A leucine on a helix of the target sat at the middle of the site, with two arginines on the same helix and an acidic loop nearby. The target was a thioredoxin family protein from Candidatus Saccharibacteria, possibly a single domain of it, and the binder was a 91-residue minibinder. All structures were predicted and all outcomes came from a computed interface score, with no experiment to confirm them.

Target sequence: MRVVMVYREKSEHRMAVETFLREYRYRTGREIETLDPDTREGVAFCRLYDIVEYPTIVAVTDDGVLYQRWRGAQLPTINEVQSAALA

Starting binder: SNGETEAEVIERLIRFVDERRLPEELRRAVREMRGLSGPRLGRAARDAFFLAVRLVPDDEILEGAGTILNELVRVADRDEEEAERRARRRQ

A model of the two together, with the target as the first chain:
């Protein structure tokens, strides 16, 4: 399972997102991939997975199919994301 | 869908990349979609989209290719869902 955090560094959500990413790394030993929605790759990713709100976390299968999505500023728990990552 | 089959959309994409003489790596990736369906087609289409992002500098051409590739992803996902429904009805 591939987990991606889509967010903008120049947003009001930066601190909460980066705190979440740091805690996830410390608690799970794994990193969450980040993506800037304003890059060419970020635009393509958001188009493919229908991401229209930030921050958004997606878990996608090795075949690239959307498994789980969490939209918006209220981030999920570390355990929820880890469970999706290991599904 | 638009009334097109997966095979017809794949052939339209192949024509798109050939007519514009896009990089060979991308044209090969697109031609390899022939005969794929379901998860394998969806994976190939997603990979080709990110490959196009890397190889196609013209934003209008990239947008055109991306539209067809995204269409393939959605068709592949819909076919997988339909197959799952049929399996459940047989139970």

Binder helix 3 lay across that leucine, Leu48, and reached the target loop at Asp63 and Gly64. Helix 4 offered carboxylates to target Arg40 and Arg47. Each mutant was built on and compared with the template, meaning the best design so far, initially the starting binder.

## Mutant 1: position 59

The change p.Asp59Met was inferior by the score. Asp59, on binder helix 4, had formed a salt bridge with target Arg40, and with methionine there the binder could not be placed with confidence. A neutral side chain cannot pair with the arginine's charge, which probably accounted for the loss.

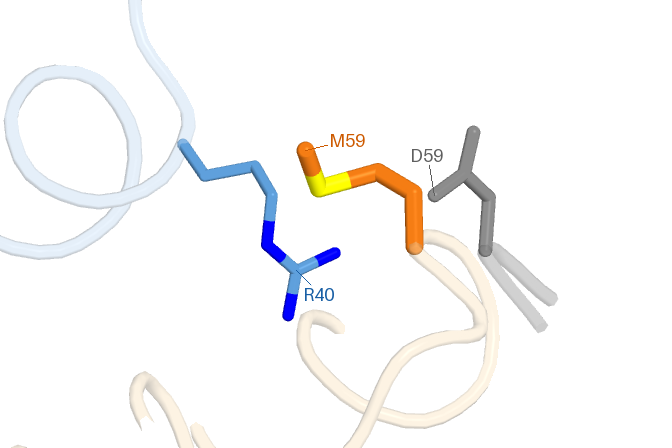
Binder p.Asp59Met beside target Arg40, with the old side chain in gray, the new one in orange and the target in blue. Throughout, dashed lines are the polar contacts of just the one model drawn; some don't hold up in repeat predictions, and the text doesn't count them.

## Mutant 2: position 46

With p.Arg46Met, the design was far inferior to the template. Arg46 on binder helix 3 had packed against target Leu48 and Gly64 and hydrogen-bonded to the Gly64 backbone. The mutant had no reliable pose. Methionine kept a long aliphatic chain but could not donate that bond, suggesting that the guanidinium group mattered.

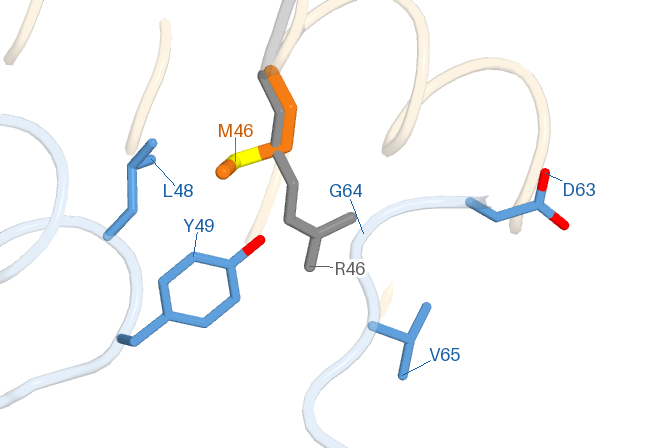
Binder p.Arg46Met, laid onto the template's pose, among target Leu48, Tyr49, Asp63, Gly64 and Val65.

## Mutant 3: position 73

Next came p.Val73Glu, inferior by a wide margin. Val73 on binder helix 4 had only grazed target Leu48, yet glutamate left the docking uncertain. So light a contact hardly explained the drop; more likely, a charge was costly beside the hydrophobic leucine.

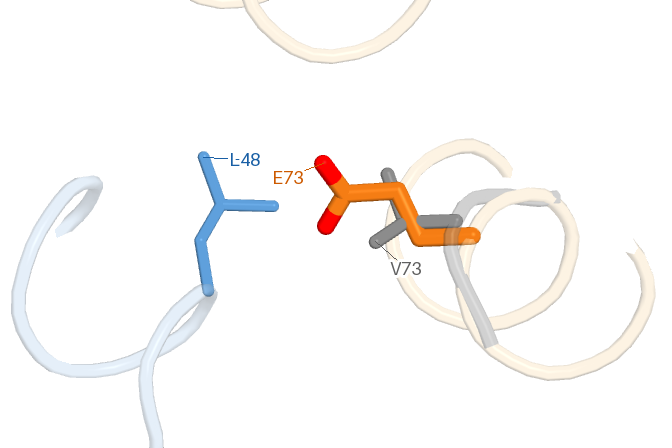
Binder p.Val73Glu near target Leu48, superposed on the template's pose.

## Mutant 4: position 43

The p.Arg43Lys mutant was far superior by the score and became the template. Both arginine and lysine reached from binder helix 3 to pack against target Asp63, so the contacts did not explain the gain. The smaller cationic head may have fitted the acidic loop more easily.

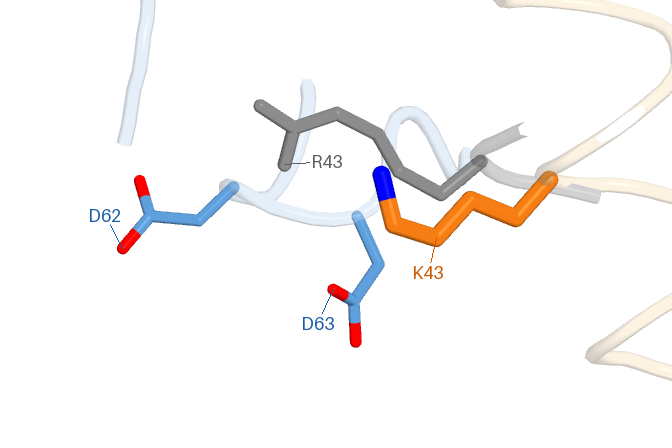
Binder p.Arg43Lys with target Asp62 and Asp63.

## Mutant 5: position 63

For p.Glu63Asp, the score was essentially level, and the template stayed as it was. The shorter acid on binder helix 4 retained the salt bridge to target Arg47, so either length seemed to serve. Elsewhere, binder Arg46 lost a hydrogen bond that it had made in the template to the backbone of target Asp63.

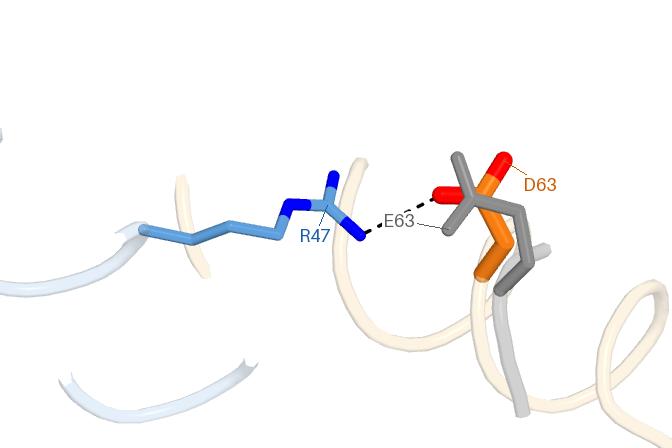
Binder p.Glu63Asp facing target Arg47.

## Mutant 6: positions 39 and 63

Together, p.Pro39Arg + p.Glu63Asp were superior, and both were carried forward. Pro39 on binder helix 3 had made no stable target contact, whereas arginine packed against target Asp63 and formed a salt bridge with it. The binder's own Asp63 kept the bridge to target Arg47. Binder Phe50 gained packing on target Ala44, while binder Arg46 again lost its bond to the target Asp63 backbone. Since p.Glu63Asp alone had been neutral, the new arginine was the likely source of the gain.

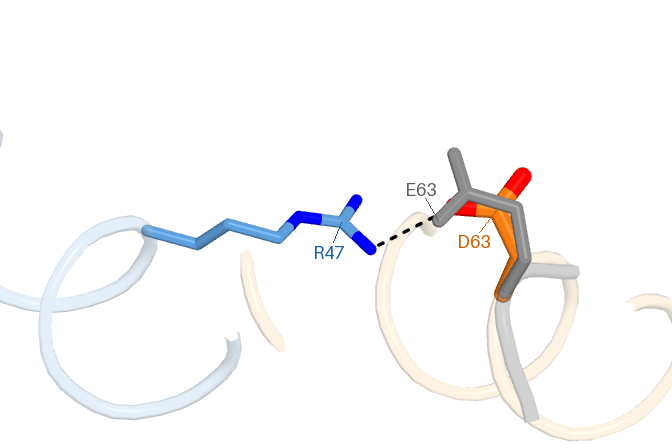
The p.Glu63Asp change of this pair, with target Arg47.

## Mutant 7: position 49

Introducing p.Phe49Glu gave a greatly inferior design. The ring on binder helix 3 had rested on target Ala44, Arg47 and Leu48. Glutamate merely brushed Ala44 and Leu48 and made no salt bridge with Arg47. Either the lost packing or a carboxylate beside a nonpolar patch could have been responsible, and this mutant alone could not distinguish them.

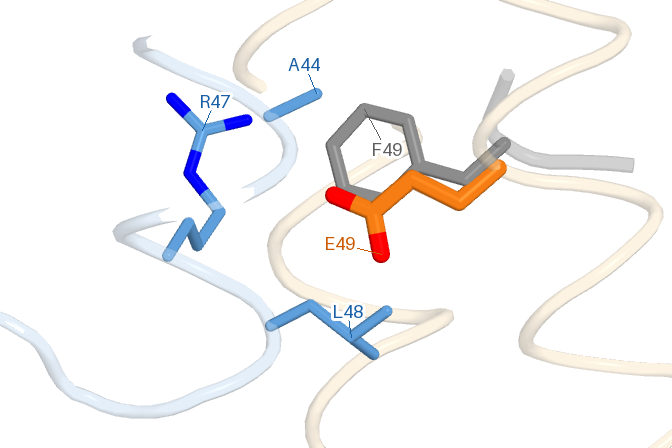
Binder p.Phe49Glu opposite target Ala44, Arg47 and Leu48.

## Mutant 8: position 56

The score placed p.Val56Leu far below the template. This residue, in the loop between binder helices 3 and 4, kept its backbone hydrogen bond to target Arg40. Farther off, binder Val53 gained contact with target Ala44, but binder Phe49 and Phe50 lost their packing on target Arg47 and Glu41, respectively. The longer side chain may have altered how helix 3 was seated.

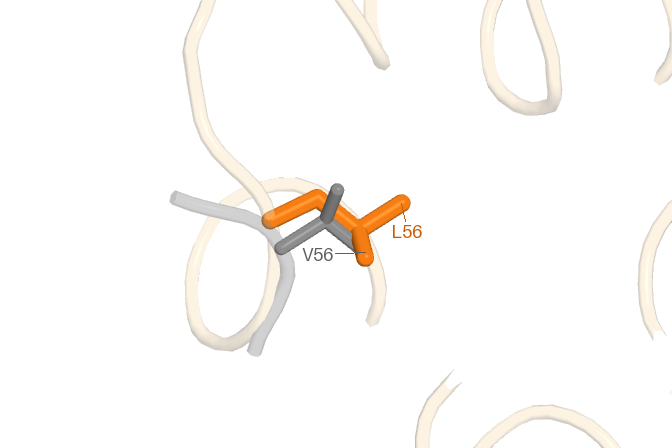
Binder p.Val56Leu, with the old binder laid onto the new pose and no target residue near enough to draw.

## Mutant 9: position 67

The change p.Thr67Gln proved inferior. Threonine on binder helix 4 had hydrogen-bonded to target Arg47, while glutamine found no lasting partner on the target. Although also polar, it was probably too long and flexible to stand in for a hydroxyl held close to the helix.

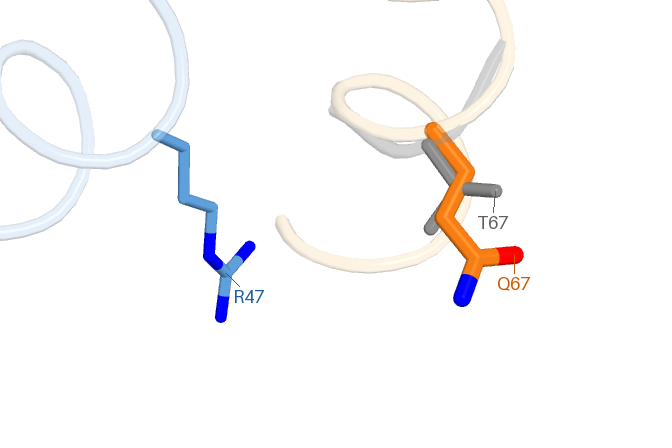
Binder p.Thr67Gln next to target Arg47.

## Mutant 10: position 43

With p.Lys43Tyr, the result was far inferior by the score. Binder Lys43 had lain against target Asp63, and the tyrosine mutant gave no trustworthy arrangement of the two chains. Lysine and arginine had both been accommodated, so the acidic loop apparently preferred a flexible cation to a bulky neutral ring.

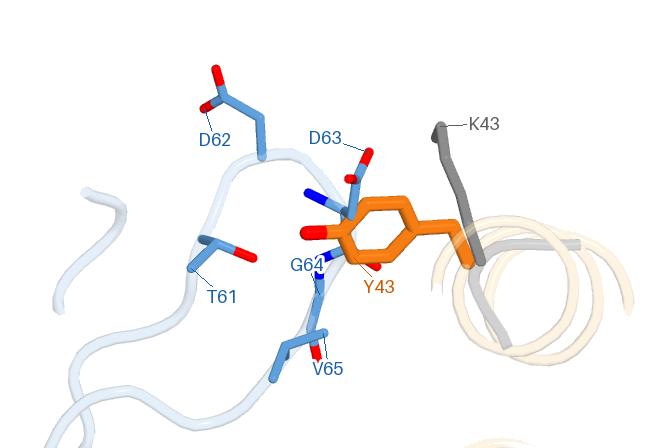
Binder p.Lys43Tyr, placed in the template's pose, by the target stretch from Thr61 to Val65.

## Mutant 11: positions 46 and 66

The pair p.Arg46Gln + p.Gly66Tyr was markedly inferior. In the template, binder Arg46 had spanned target Leu48 and Gly64, and Gly66 on binder helix 4 had just reached target Arg47. The mutant's placement was uncertain. Glutamine may have fallen short of the Gly64 backbone, or tyrosine may have crowded Arg47, but the effects were not separated.

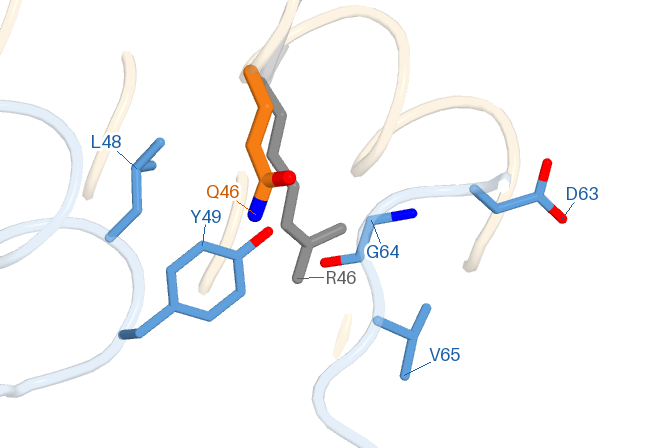
Binder p.Arg46Gln on the template's pose, with target Leu48, Tyr49, Asp63, Gly64 and Val65.

## Mutant 12: positions 59 and 63

Combining p.Asp59Ala + p.Asp63Leu made the binder far inferior. These changes removed the helix 4 carboxylates that had paired with target Arg40 and Arg47, and no dependable pose remained. Leaving both arginines without their counter-charges was a plausible cause, consistent with p.Asp59Met, though each change's share was unknown.

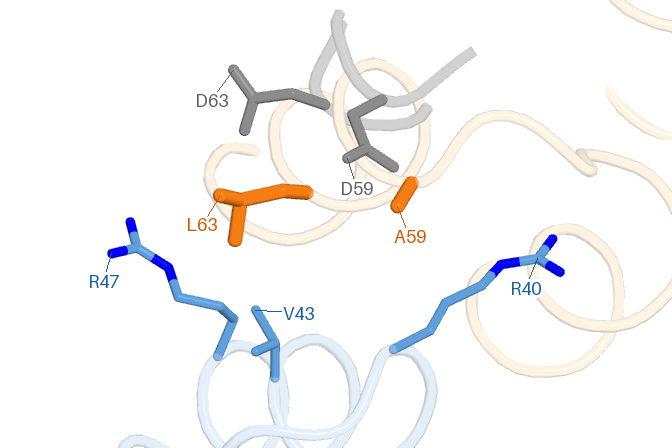
Binder p.Asp59Ala + p.Asp63Leu across from target Arg40, Val43 and Arg47.

## Mutant 13: positions 46 and 74

The p.Arg46Leu + p.Arg74Lys mutant was inferior by a large margin. Both binder arginines had hydrogen-bonded to the target backbone, Arg46 at Gly64 and Arg74, from helix 4, at Arg47. The mutant could not be docked convincingly. Leucine, like methionine, lacked a side-chain donor for Gly64, but the lysine could also have contributed.

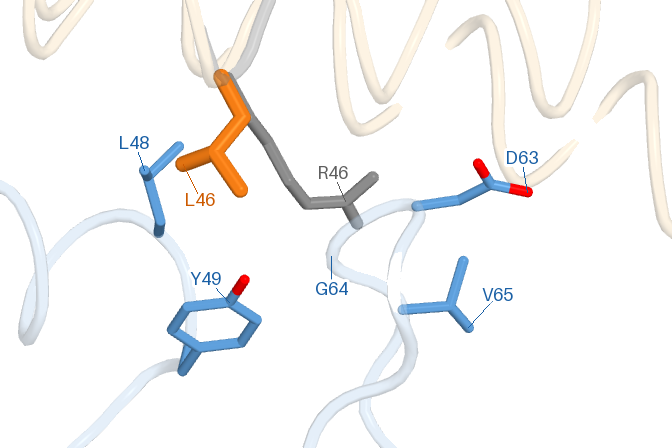
Binder p.Arg46Leu, overlaid on the template's pose, near target Leu48, Tyr49, Asp63, Gly64 and Val65.

## Mutant 14: positions 39 and 67

For p.Arg39Tyr + p.Thr67Met, the score was again far inferior. Binder Tyr39 still packed against target Asp63, but a hydrogen bond replaced the salt bridge. Binder Met67 only skimmed target Arg47, where threonine had hydrogen-bonded, and binder Phe50 lost its packing on target Ala44. Weaker polar pairing at either position, or both, could have explained the result.

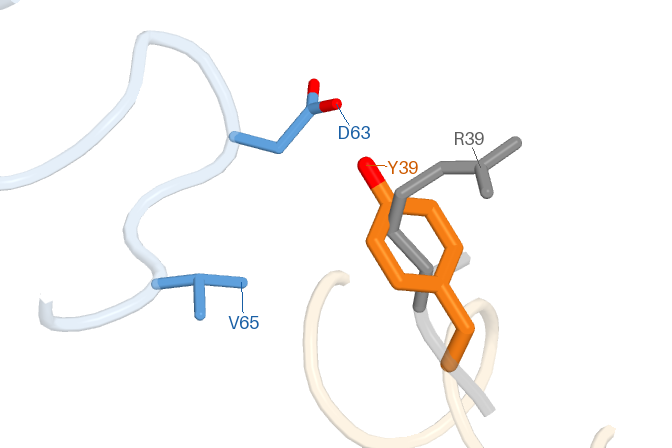
Binder p.Arg39Tyr with target Asp63 and Val65.

## Mutant 15: position 56

The change p.Val56Trp left the design greatly inferior. The binder loop's backbone bond to target Arg40 survived, and the shifts seen with leucine recurred: binder Val53 gained target Ala44, while binder Phe49 and Phe50 came off target Arg47 and Glu41. The same response to two larger residues suggested that bulk here disturbed the neighbouring helix.

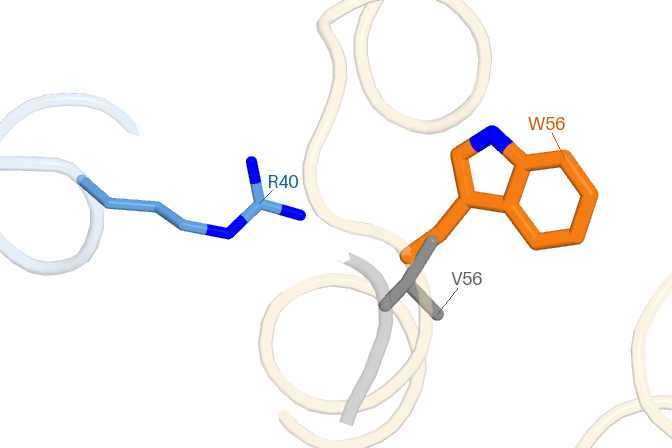
Binder p.Val56Trp near target Arg40.

## Mutant 16: positions 50 and 57

With p.Phe50Val + p.Pro57Trp, the mutant was far inferior by the score. Phe50 on binder helix 3 had covered target Glu41, Ala44, Phe45 and Leu48, whereas Pro57 in the binder loop had scarcely met target Arg40. The new pose was unreliable. Valine probably could not fill the ring's place, although replacing a rigid proline with tryptophan might also have upset the loop.

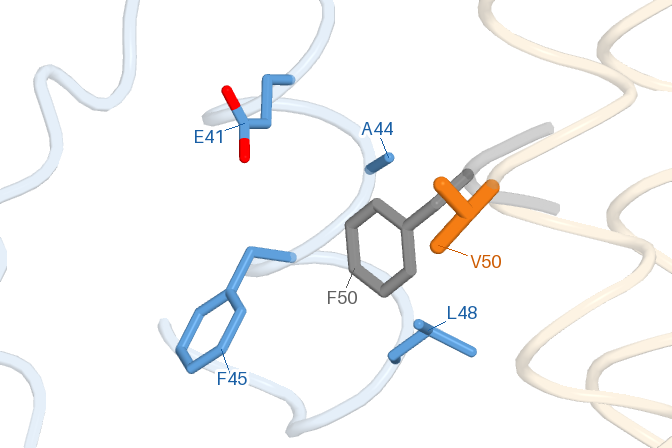
Binder p.Phe50Val against target Glu41, Ala44, Phe45 and Leu48.

## Mutant 17: position 49

The change p.Phe49Val was far superior and entered the template. Binder Val49 made only glancing contact with target Ala44, giving up the ring's packing on target Ala44, Arg47 and Leu48. Direct contacts therefore did not explain the gain; perhaps a smaller residue let the surrounding interface settle. Because valine also shed the packing, the earlier penalty for glutamate more likely came from its charge.

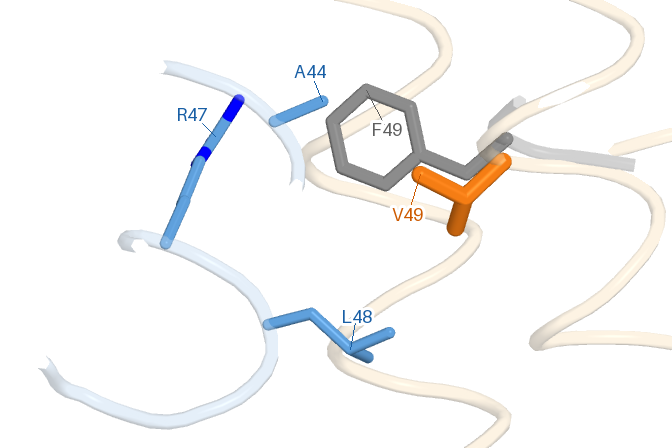
Binder p.Phe49Val beside target Ala44, Arg47 and Leu48.

## Mutant 18: positions 62 and 70

The combination p.Leu62Phe + p.Asn70Arg was inferior and was not kept. On binder helix 4, Phe62 packed against target Arg40, which leucine had hardly reached. Binder Arg70 retained asparagine's contact with target Leu48 and added one with target Arg47, bringing two positive charges close together. Repulsion may have outweighed the extra packing, though neither change was tested alone.

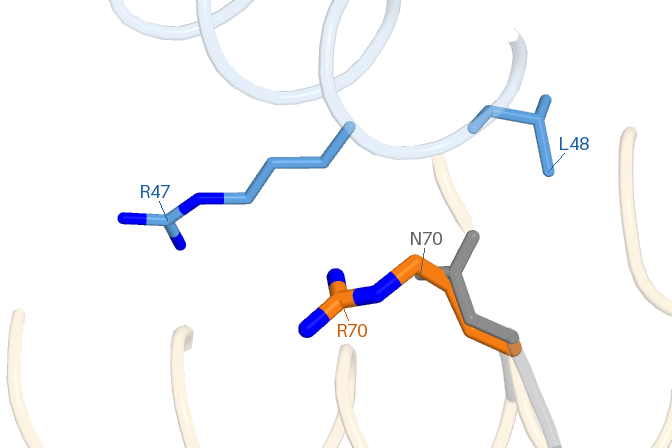
Binder p.Asn70Arg alongside target Arg47 and Leu48.

## What the predictions favored

The best design was mutant 17, which carried p.Pro39Arg + p.Arg43Lys + p.Phe49Val + p.Glu63Asp. It was far superior to the start by the score, and its interface was predicted with confidence.

Final binder: SNGETEAEVIERLIRFVDERRLPEELRRAVREMRGLSGRRLGKAARDAVFLAVRLVPDDEILDGAGTILNELVRVADRDEEEAERRARRRQ

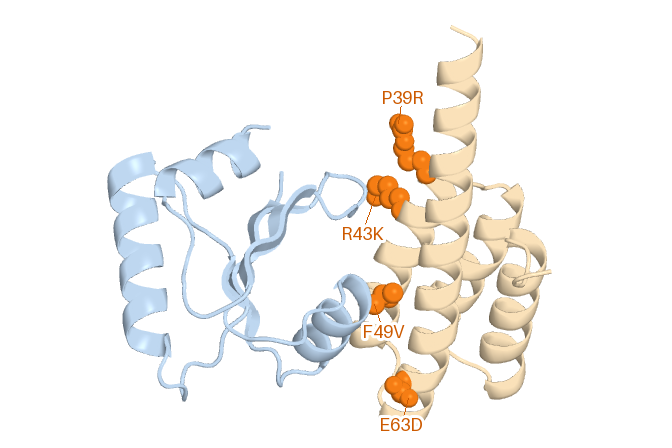
The whole final complex, with the target in pale blue, the binder in pale orange and the side chains that differ from the start as orange spheres.

Around target Ala44 and Leu48, the predictions favored an uncharged binder surface: the broadly packed Phe50, a small nonpolar residue at 49, and Asn70 and Val73 against the leucine. Toward the target's acidic loop they favored cations, with lysine at binder position 43 and arginine at 39, although the latter only packed against target Asp63 in the final model. Binder Arg46 held the target Gly64 backbone, and every mutant that replaced it was far inferior. Binder Arg74 ended in a salt bridge with target Asp50.

Opposite target Arg40 and Arg47, the preferred binder had aspartate at 59, either acid at 63 and threonine's short hydroxyl at 67, while the backbones of Val53 and Val56 also held Arg40. The predictions argued against removing those acids, putting glutamate at 49 or 73, placing tyrosine at 43, enlarging Val56 and, less certainly, adding a cation beside target Arg47. Overall they favored a compact nonpolar center with complementary charges on either side.